Designing a minibinder against a DUF3455 protein

The target is a DUF3455 domain-containing protein from Beijerinckiaceae.

Target sequence: MKTTAAFAGLAALALTAQAAPAQDALSPPPGSNLLLEAHAQGVQVYVCTKKENGFVWVLDGPAAALFNAKGREIGTHGKGPMWTLADGSAIVGELVAKQDAPDKGSIPWLLLKVKSHTGTFGTLTNAETVRRIDTEGGVAPPDGCDEPNQGDIARIRYSAMYQFYGQ

Starting minibinder, 67 residues: MIIPMEFETKKGIRYLLYDPDKPPESPNVAFTFDDNGELVAEPAKRLFPNPKEPTEEDIELAKRLFR

Computed backbone of the complex, before any changes:
């Protein structure tokens, strides 16, 4: 009785080909440190506005509360865009980059640079960069803006994580 | 996911439960609150092209999400 079992095992190379474009457009500057994560809960505010080619829901700004990881309200987020903490520190951002959220109903993920610092000394005093990620909701209404509805205001529920970076 | 929307209109405040995962032609329901704080539902035809009559489930969800 012959006991010749030669199995040439094919080594399956796992093709986890990683031309990882390591950085997405939302990466904070190299060497920056995470200063704060805050969860936002509130609304995106839109106004039905006449434009040259019809009527559009135009973003007027956010109106949201900011919460820390323990669920405690620590500040607000509003038009500017501006983040104001209960410790008195505040910043105004300027859009640098955006990326579509995974869901159609969710506003884009953003990278912003800090354009100005206002308020008193606090947690945001050294913030230079803001990321908005993990967005849910907040998109403009898909319809309902026409001549009869000009000037109507839409408040669209959203949540997001805001990350603040600096030195 | 359902996105609560509030509209401040010339006819008063309207509330909408928007589902972005439904086709754009899907019916939608708008809501108001009367003077007693009771939910009054109406087809959202002025806001969306395909209004529908609200179900009891729609009304209960709106009450939880808006007040």
């Amino acid at each position: 009785m012959k006991t010749t079992a030669a199995f040439a095992g094919l080594a399956a190379l796992a093709l986890t080909a990683q031309a990882a474009p390591a950085q997405d457009a939302l990466s904070p500057p190299p060497g920056s440190n995470l200063l704060l994560e805050a969860h936002a809960q509130g609304v995106q505010v839109y106004v039905c506005t006449k434009k040259e080619n019809g009527f559009v829901w135009v973003l007027d700004g956010p109106a949201a509360a900011l919460f820390n990881a323990k669920g405690r309200e620590i500040g607000t987020h509003g038009k500017g865009p501006m983040w104001t903490l209960a410790d008195g520190s505040a910043i105004v951002g300027e859009l640098v980059a955006k990326q579509d959220a995974p869901d159609k109903g969710s506003i884009p993920w953003l990278l912003l640079k800090v354009k100005s610092h206002t308020g008193t000394f606090g947690t945001l005093t050294n913030a230079e960069t803001v990321r908005r990620i993990d967005t849910e909701g907040g998109v403009a209404p898909p319809d309902g803006c026409d001549e009869p509805n000009q000037g109507d205001i839409a408040r669209i529920r959203y949540s997001a994580m805001y990350q603040f970076y600096g030195q | 996911m359902i996105i609560p929307m509030e509209f401040e209109t010339k006819k008063g405040i309207r509330y909408l439960l928007y589902d972005p995962d439904k086709p754009p032609e899907s019916p939608n329901v708008a809501f108001t609150f009367d003077d007693n704080g009771e939910l009054v539902a109406e087809p959202a035809k002025r806001l969306f092209p395909n209004p529908k009559e609200p179900t009891e489930e729609d009304i209960e969800l709106a009450k939880r999400l808006f007040r």

The site centres on a target strand, D152 to R157, flanked by target W57 and the loops D103–S106, E136–G144 and P148–Q150. The binder's first strand pairs with it, backbone to backbone. Residues numbered above 100 always belong to the target, and mutations are always in the binder. All structures and binding effects here are computed, not measured. Each mutant is built on, and compared with, the best design so far, called the working design.

1. The binder with E8L/Y18I/L47V is predicted to be a much weaker hit than the working design. No reliable pose emerges. Leucine cannot keep E8's salt bridge to R155, while loop residue L47 had lain against G144 and second-strand Y18 against P142. Any of these changes could be responsible.

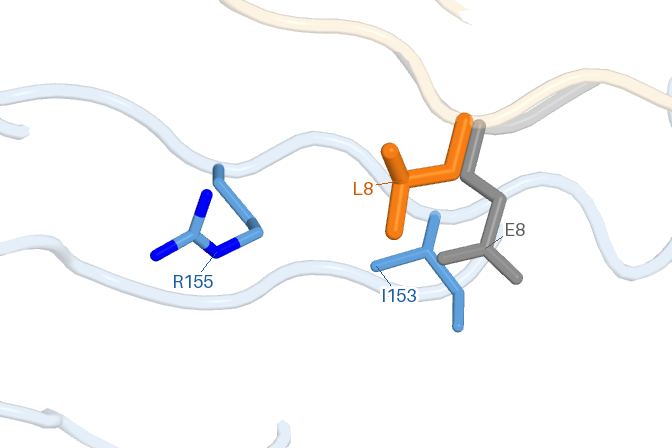
E8L beside target I153 and R155, with the old side chain gray, the new one orange and target residues blue. In every panel, a dashed line is a polar contact in that particular model; only those that persist from model to model count as bonds in the text.

2. The E8K/F48I mutant shows essentially unchanged predicted binding and is not kept. K8 retains the backbone bond to I153 but loses the salt bridge, and I48 lets go of P142. Both lost contacts seem dispensable, though new ones, including binder M5 on P142, may compensate.

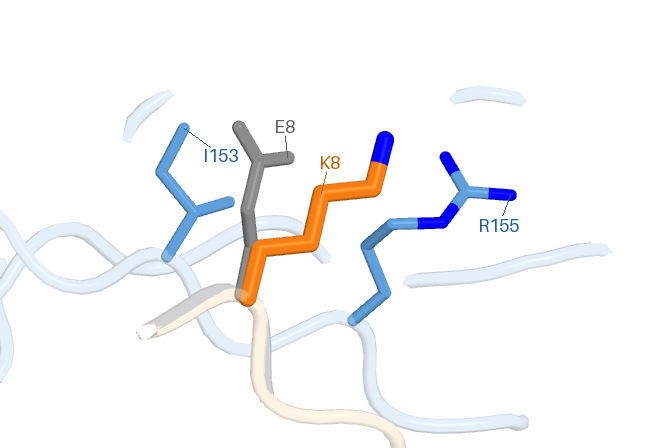
E8K with target I153 and R155.

3. For M5F/E6K/E8N, we'd expect far weaker binding. The complex cannot be modelled with confidence. Both glutamates that paired with R155 are gone, one now positively charged, and a rigid ring replaces the methionine fitted against P141 and I156. These effects cannot be separated.

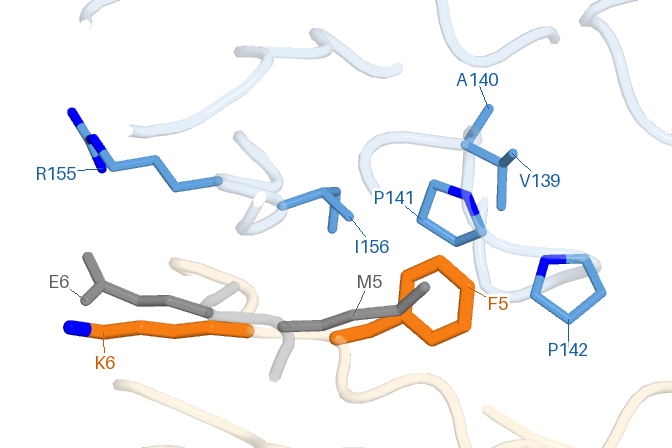
M5F/E6K with target V139–P142, R155 and I156.

4. K10F/F48W/F66D gives a much weaker predicted hit, with no trustworthy pose. Phenylalanine cannot make K10's hydrogen bond to the P148 backbone, and tryptophan adds bulk at P142. F66 only grazed R157, but a charge there might disturb the binder's own fold.

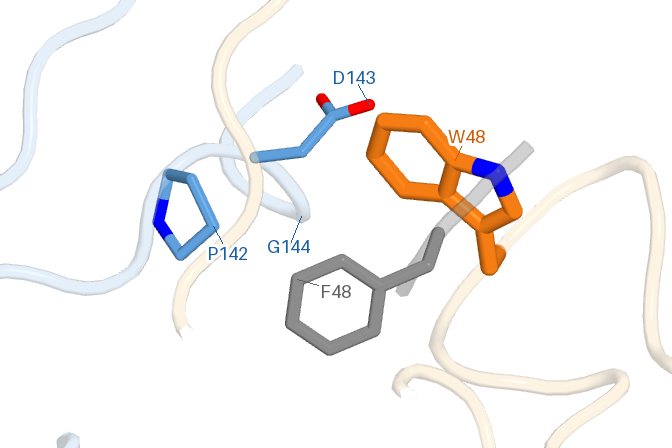
F48W laid onto the earlier pose, with target P142–G144.

5. The F7Y/P49N mutant shows reduced predicted binding. F7 sat against target W57, P141 and A154; Y7 trades W57 for I156, and the binder shifts, losing P4's backbone bond to R157. Loop residue N49 gains a backbone bond to D143. The hydroxyl may suit this nonpolar pocket poorly, though it is not tested alone.

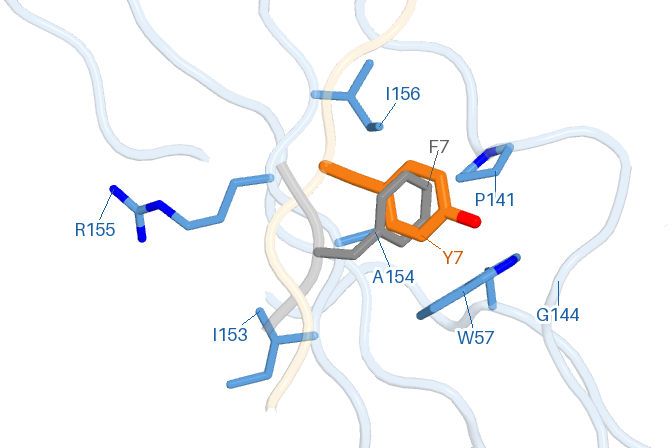
F7Y with target W57, P141, G144 and I153–I156.

6. For I3Q/M5E/R46W, we'd expect far weaker binding, and the model finds no dependable pose. I3, on G105 and G137, and M5, on P141 and I156, both turn polar, while R46's hydrogen bond to N149 is sacrificed. Burying a glutamate there is plausibly costly, but it is only one suspect.

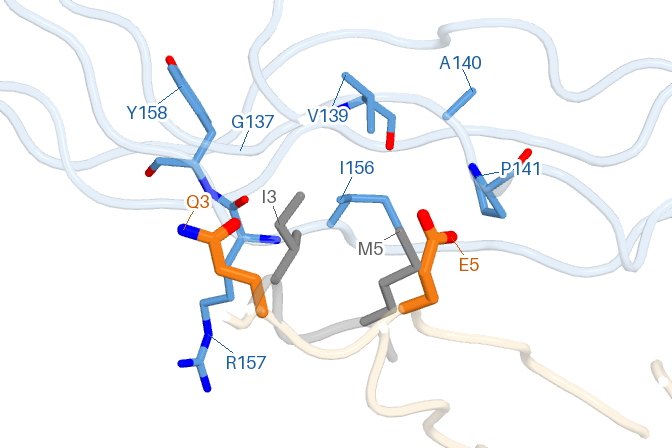
I3Q/M5E laid onto the earlier pose, with target G137, V139–P141 and I156–Y158.

7. The binder with K10R is a much weaker hit by prediction. In the loop after the first strand, arginine exchanges lysine's bond to P148 for one to the G151 backbone and a salt bridge with D152. But the pose shifts, pulling binder M1 off E136 and I3 off G105 and G137. The local gain apparently comes at the far end's expense.

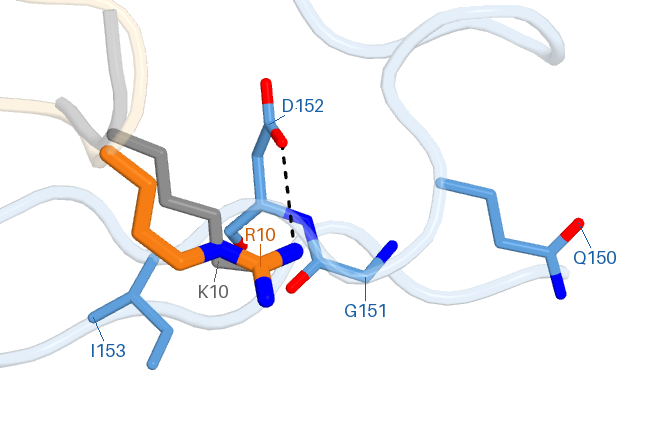
K10R with target Q150–I153, the old binder laid onto the new pose.

8. The P20W/K52R mutant shows improved predicted binding and becomes the working design. Loop residue P20 reached only G105; the broad indole covers K104, G105, V139 and P142, although binder I3 leaves G105. Position 52 has no lasting target contact before or after, so W20 is the likelier contributor, though it is not isolated.

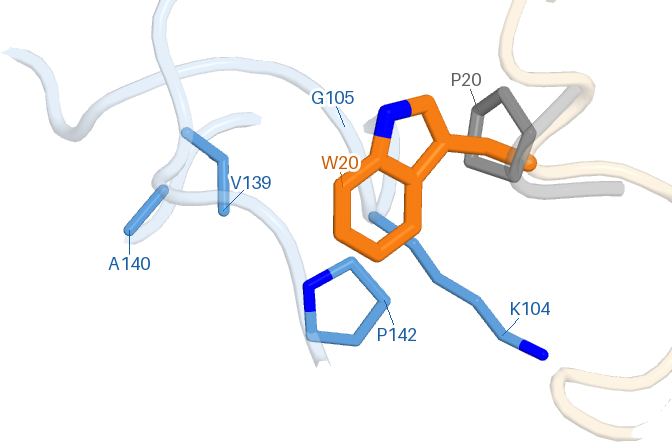
P20W with target K104, G105, V139, A140 and P142.

9. For E8Q/T32F/L47W, we'd expect stronger binding, and all three mutations are carried forward. Q8 keeps its backbone bond and packing with I153, and holds R155 by a neutral hydrogen bond instead of a salt bridge. F32, in the third strand, stays off the target, while W47 loses the backbone bond to G144 and merely brushes that loop. These contacts don't explain the gain.

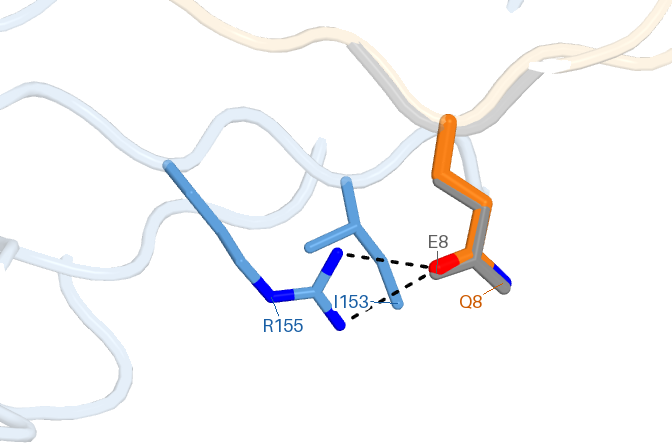
E8Q with target I153 and R155.

10. The binder with P4L is predicted to be a weaker hit. Leucine still leans on R157, but the backbone hydrogen bond to it disappears. Proline's ring probably holds this end of the strand in shape for pairing.

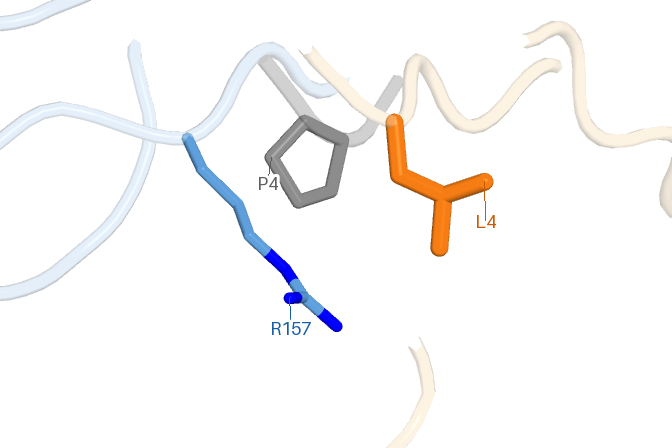
P4L with target R157.

11. The E6V mutant shows sharply reduced predicted binding. Valine preserves the backbone bond to R155 but loses the salt bridge and side-chain packing. With nothing else mutated, this suggests that strand pairing is not enough here and that R155 needs the glutamate.

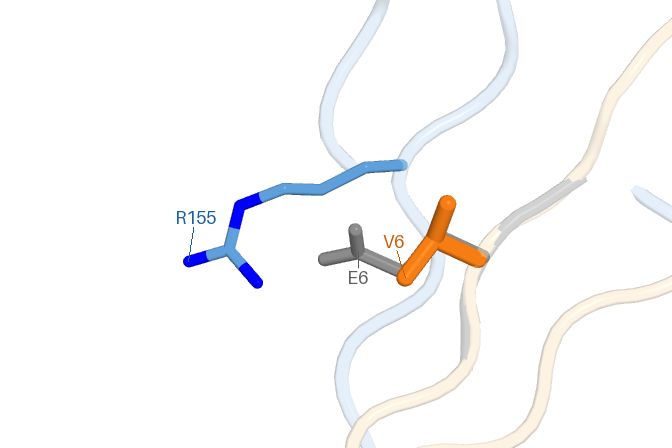
E6V with target R155.

12. For I3K, we'd expect weaker binding. Isoleucine lay against G137 and R157, whereas lysine hardly reaches E136 and forms no salt bridge. Binder M1 also leaves D103 and E136, and P4 loses its backbone bond. A branched hydrophobic residue seems to pin the N-terminus down.

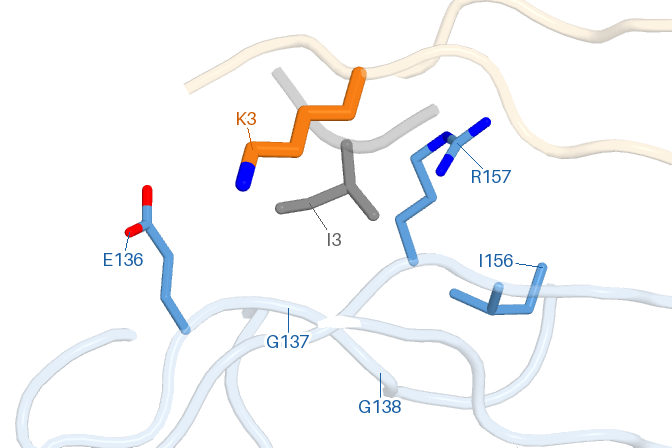
I3K with target E136–G138, I156 and R157.

13. E6W/Q8F gives a far weaker predicted hit. Both rings rest on R155, W6 also reaches R157, and the backbone pairing survives. Yet E6's salt bridge and Q8's hydrogen bond to R155 are gone, and aromatic packing appears a poor substitute.

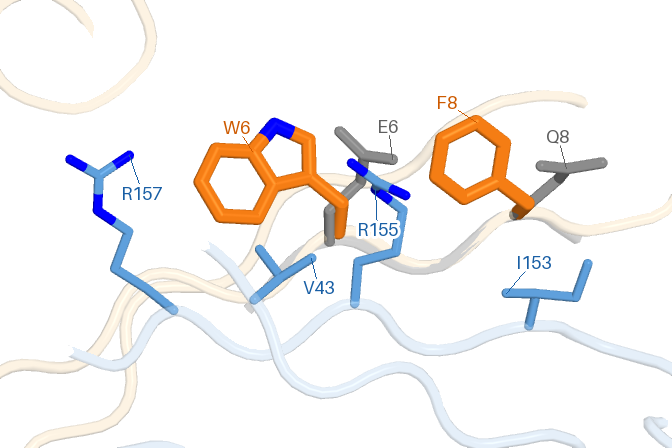
E6W/Q8F with target V43, I153, R155 and R157.

14. The E6R/W20Y mutant shows greatly reduced predicted binding. R6 puts a positive charge beside R155, and the smaller Y20 keeps K104, G105 and V139 but misses P142. Binder I3 and P4 also lose contacts with R157. Given E6V, the charge reversal could suffice, so tyrosine's effect remains open.

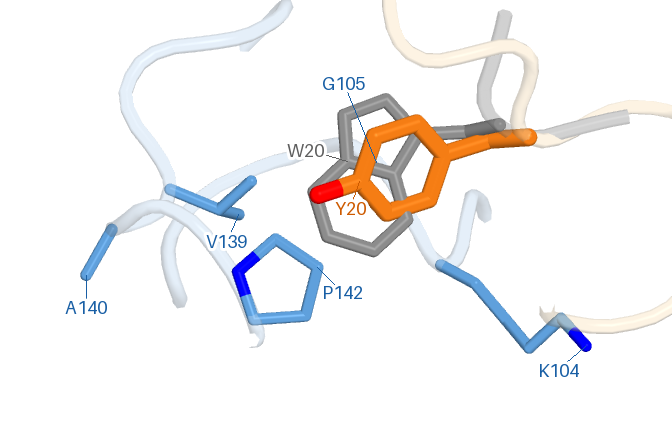
W20Y with target K104, G105, V139, A140 and P142.

15. For M1D/M5W, we'd expect much weaker binding. M1 lay across D103 and E136; aspartate loses that packing and brings like charge near E136. W5 keeps P141 and I156 and adds P142, but binder W20 loses P142 and P4 its backbone bond. Repulsion, crowding or both may be at work.

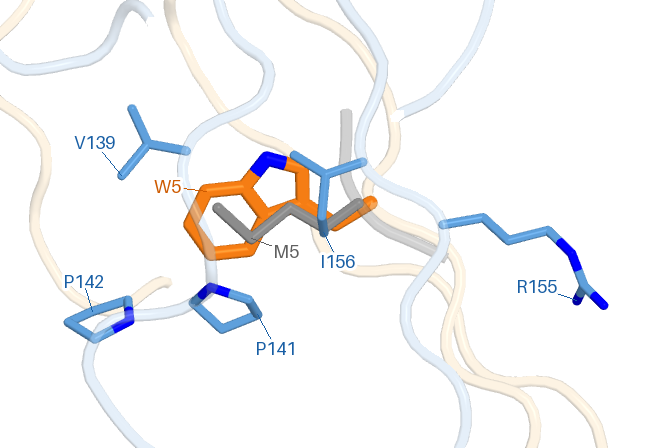
M5W with target V139, P141, P142, R155 and I156.

16. The binder with F7V is predicted to be a far weaker hit. Valine touches only A154, abandoning target W57 and P141, and binder W20 slips off P142. Hydrophobicity alone seems insufficient; the pocket probably needs the ring's reach.

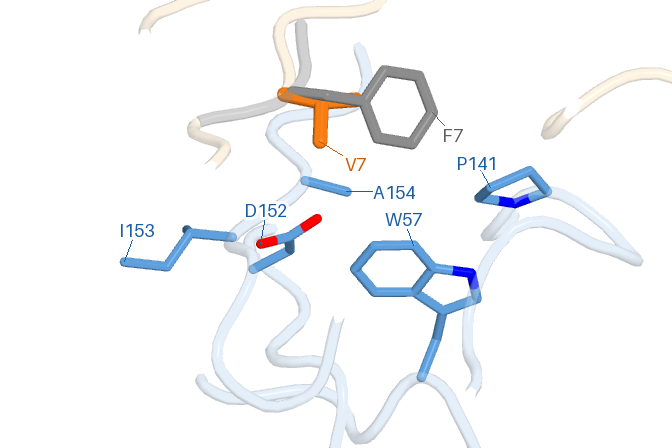
F7V with target W57, P141 and D152–A154.

17. The L65Y mutant shows improved predicted binding and becomes the working design. This helix position only skims R157, before and after. Elsewhere, binder R46 gains a hydrogen bond to N149 and W47 settles on G144. Both also appear with E6W/Q8F, so the contacts leave the gain largely unexplained.

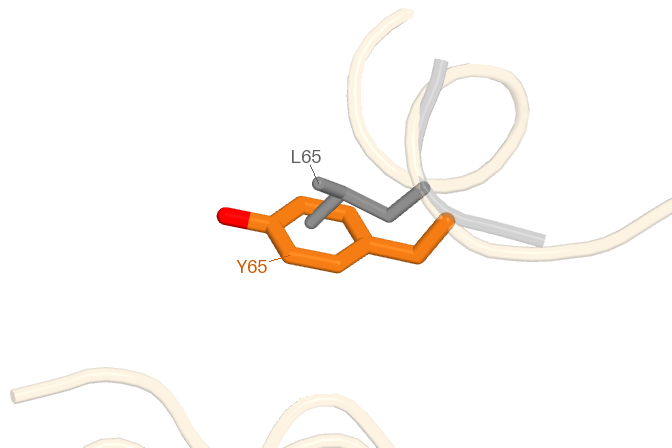
L65Y, with no target residue close enough to draw.

The best design overall carries E8Q/P20W/T32F/L47W/K52R/L65Y. It has a confidently modelled interface and is predicted to bind far better than the start.

Final sequence: MIIPMEFQTKKGIRYLLYDWDKPPESPNVAFFFDDNGELVAEPAKRWFPNPREPTEEDIELAKRYFR

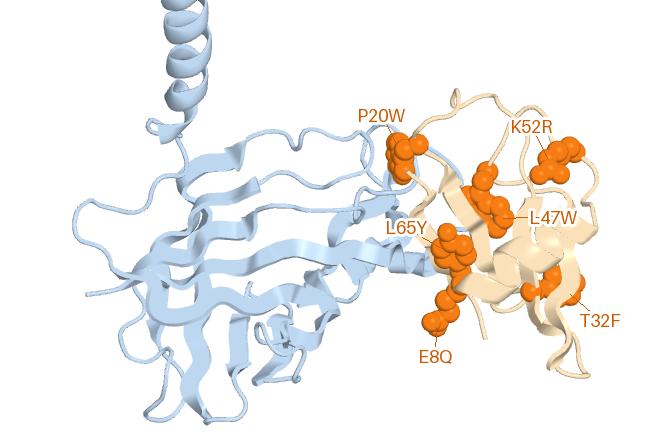
The final complex, target pale blue and binder pale orange, with side chains that differ from the start as orange spheres.

The predictions favor a binder strand paired with target I153, R155 and R157 through positions 8, 6 and 4. The clearest preferences, from single mutations, are glutamate at 6 for R155, phenylalanine at 7 for target W57, P141 and A154, proline at 4, isoleucine at 3 and lysine at 10. Position 8 needs no negative charge, and glutamine fits well. Less certainly, they favor methionines at 1 and 5 and a tryptophan at 20 spanning the K104 and P142 loops, with binder Y18, R46 and W47 supporting the edge from P142 to D152.

They argue against removing or reversing the charge at 6, shrinking the ring at 7, and charging the hydrophobic N-terminal positions. Extra contacts deserve suspicion when they pull the rest of the strand out of place.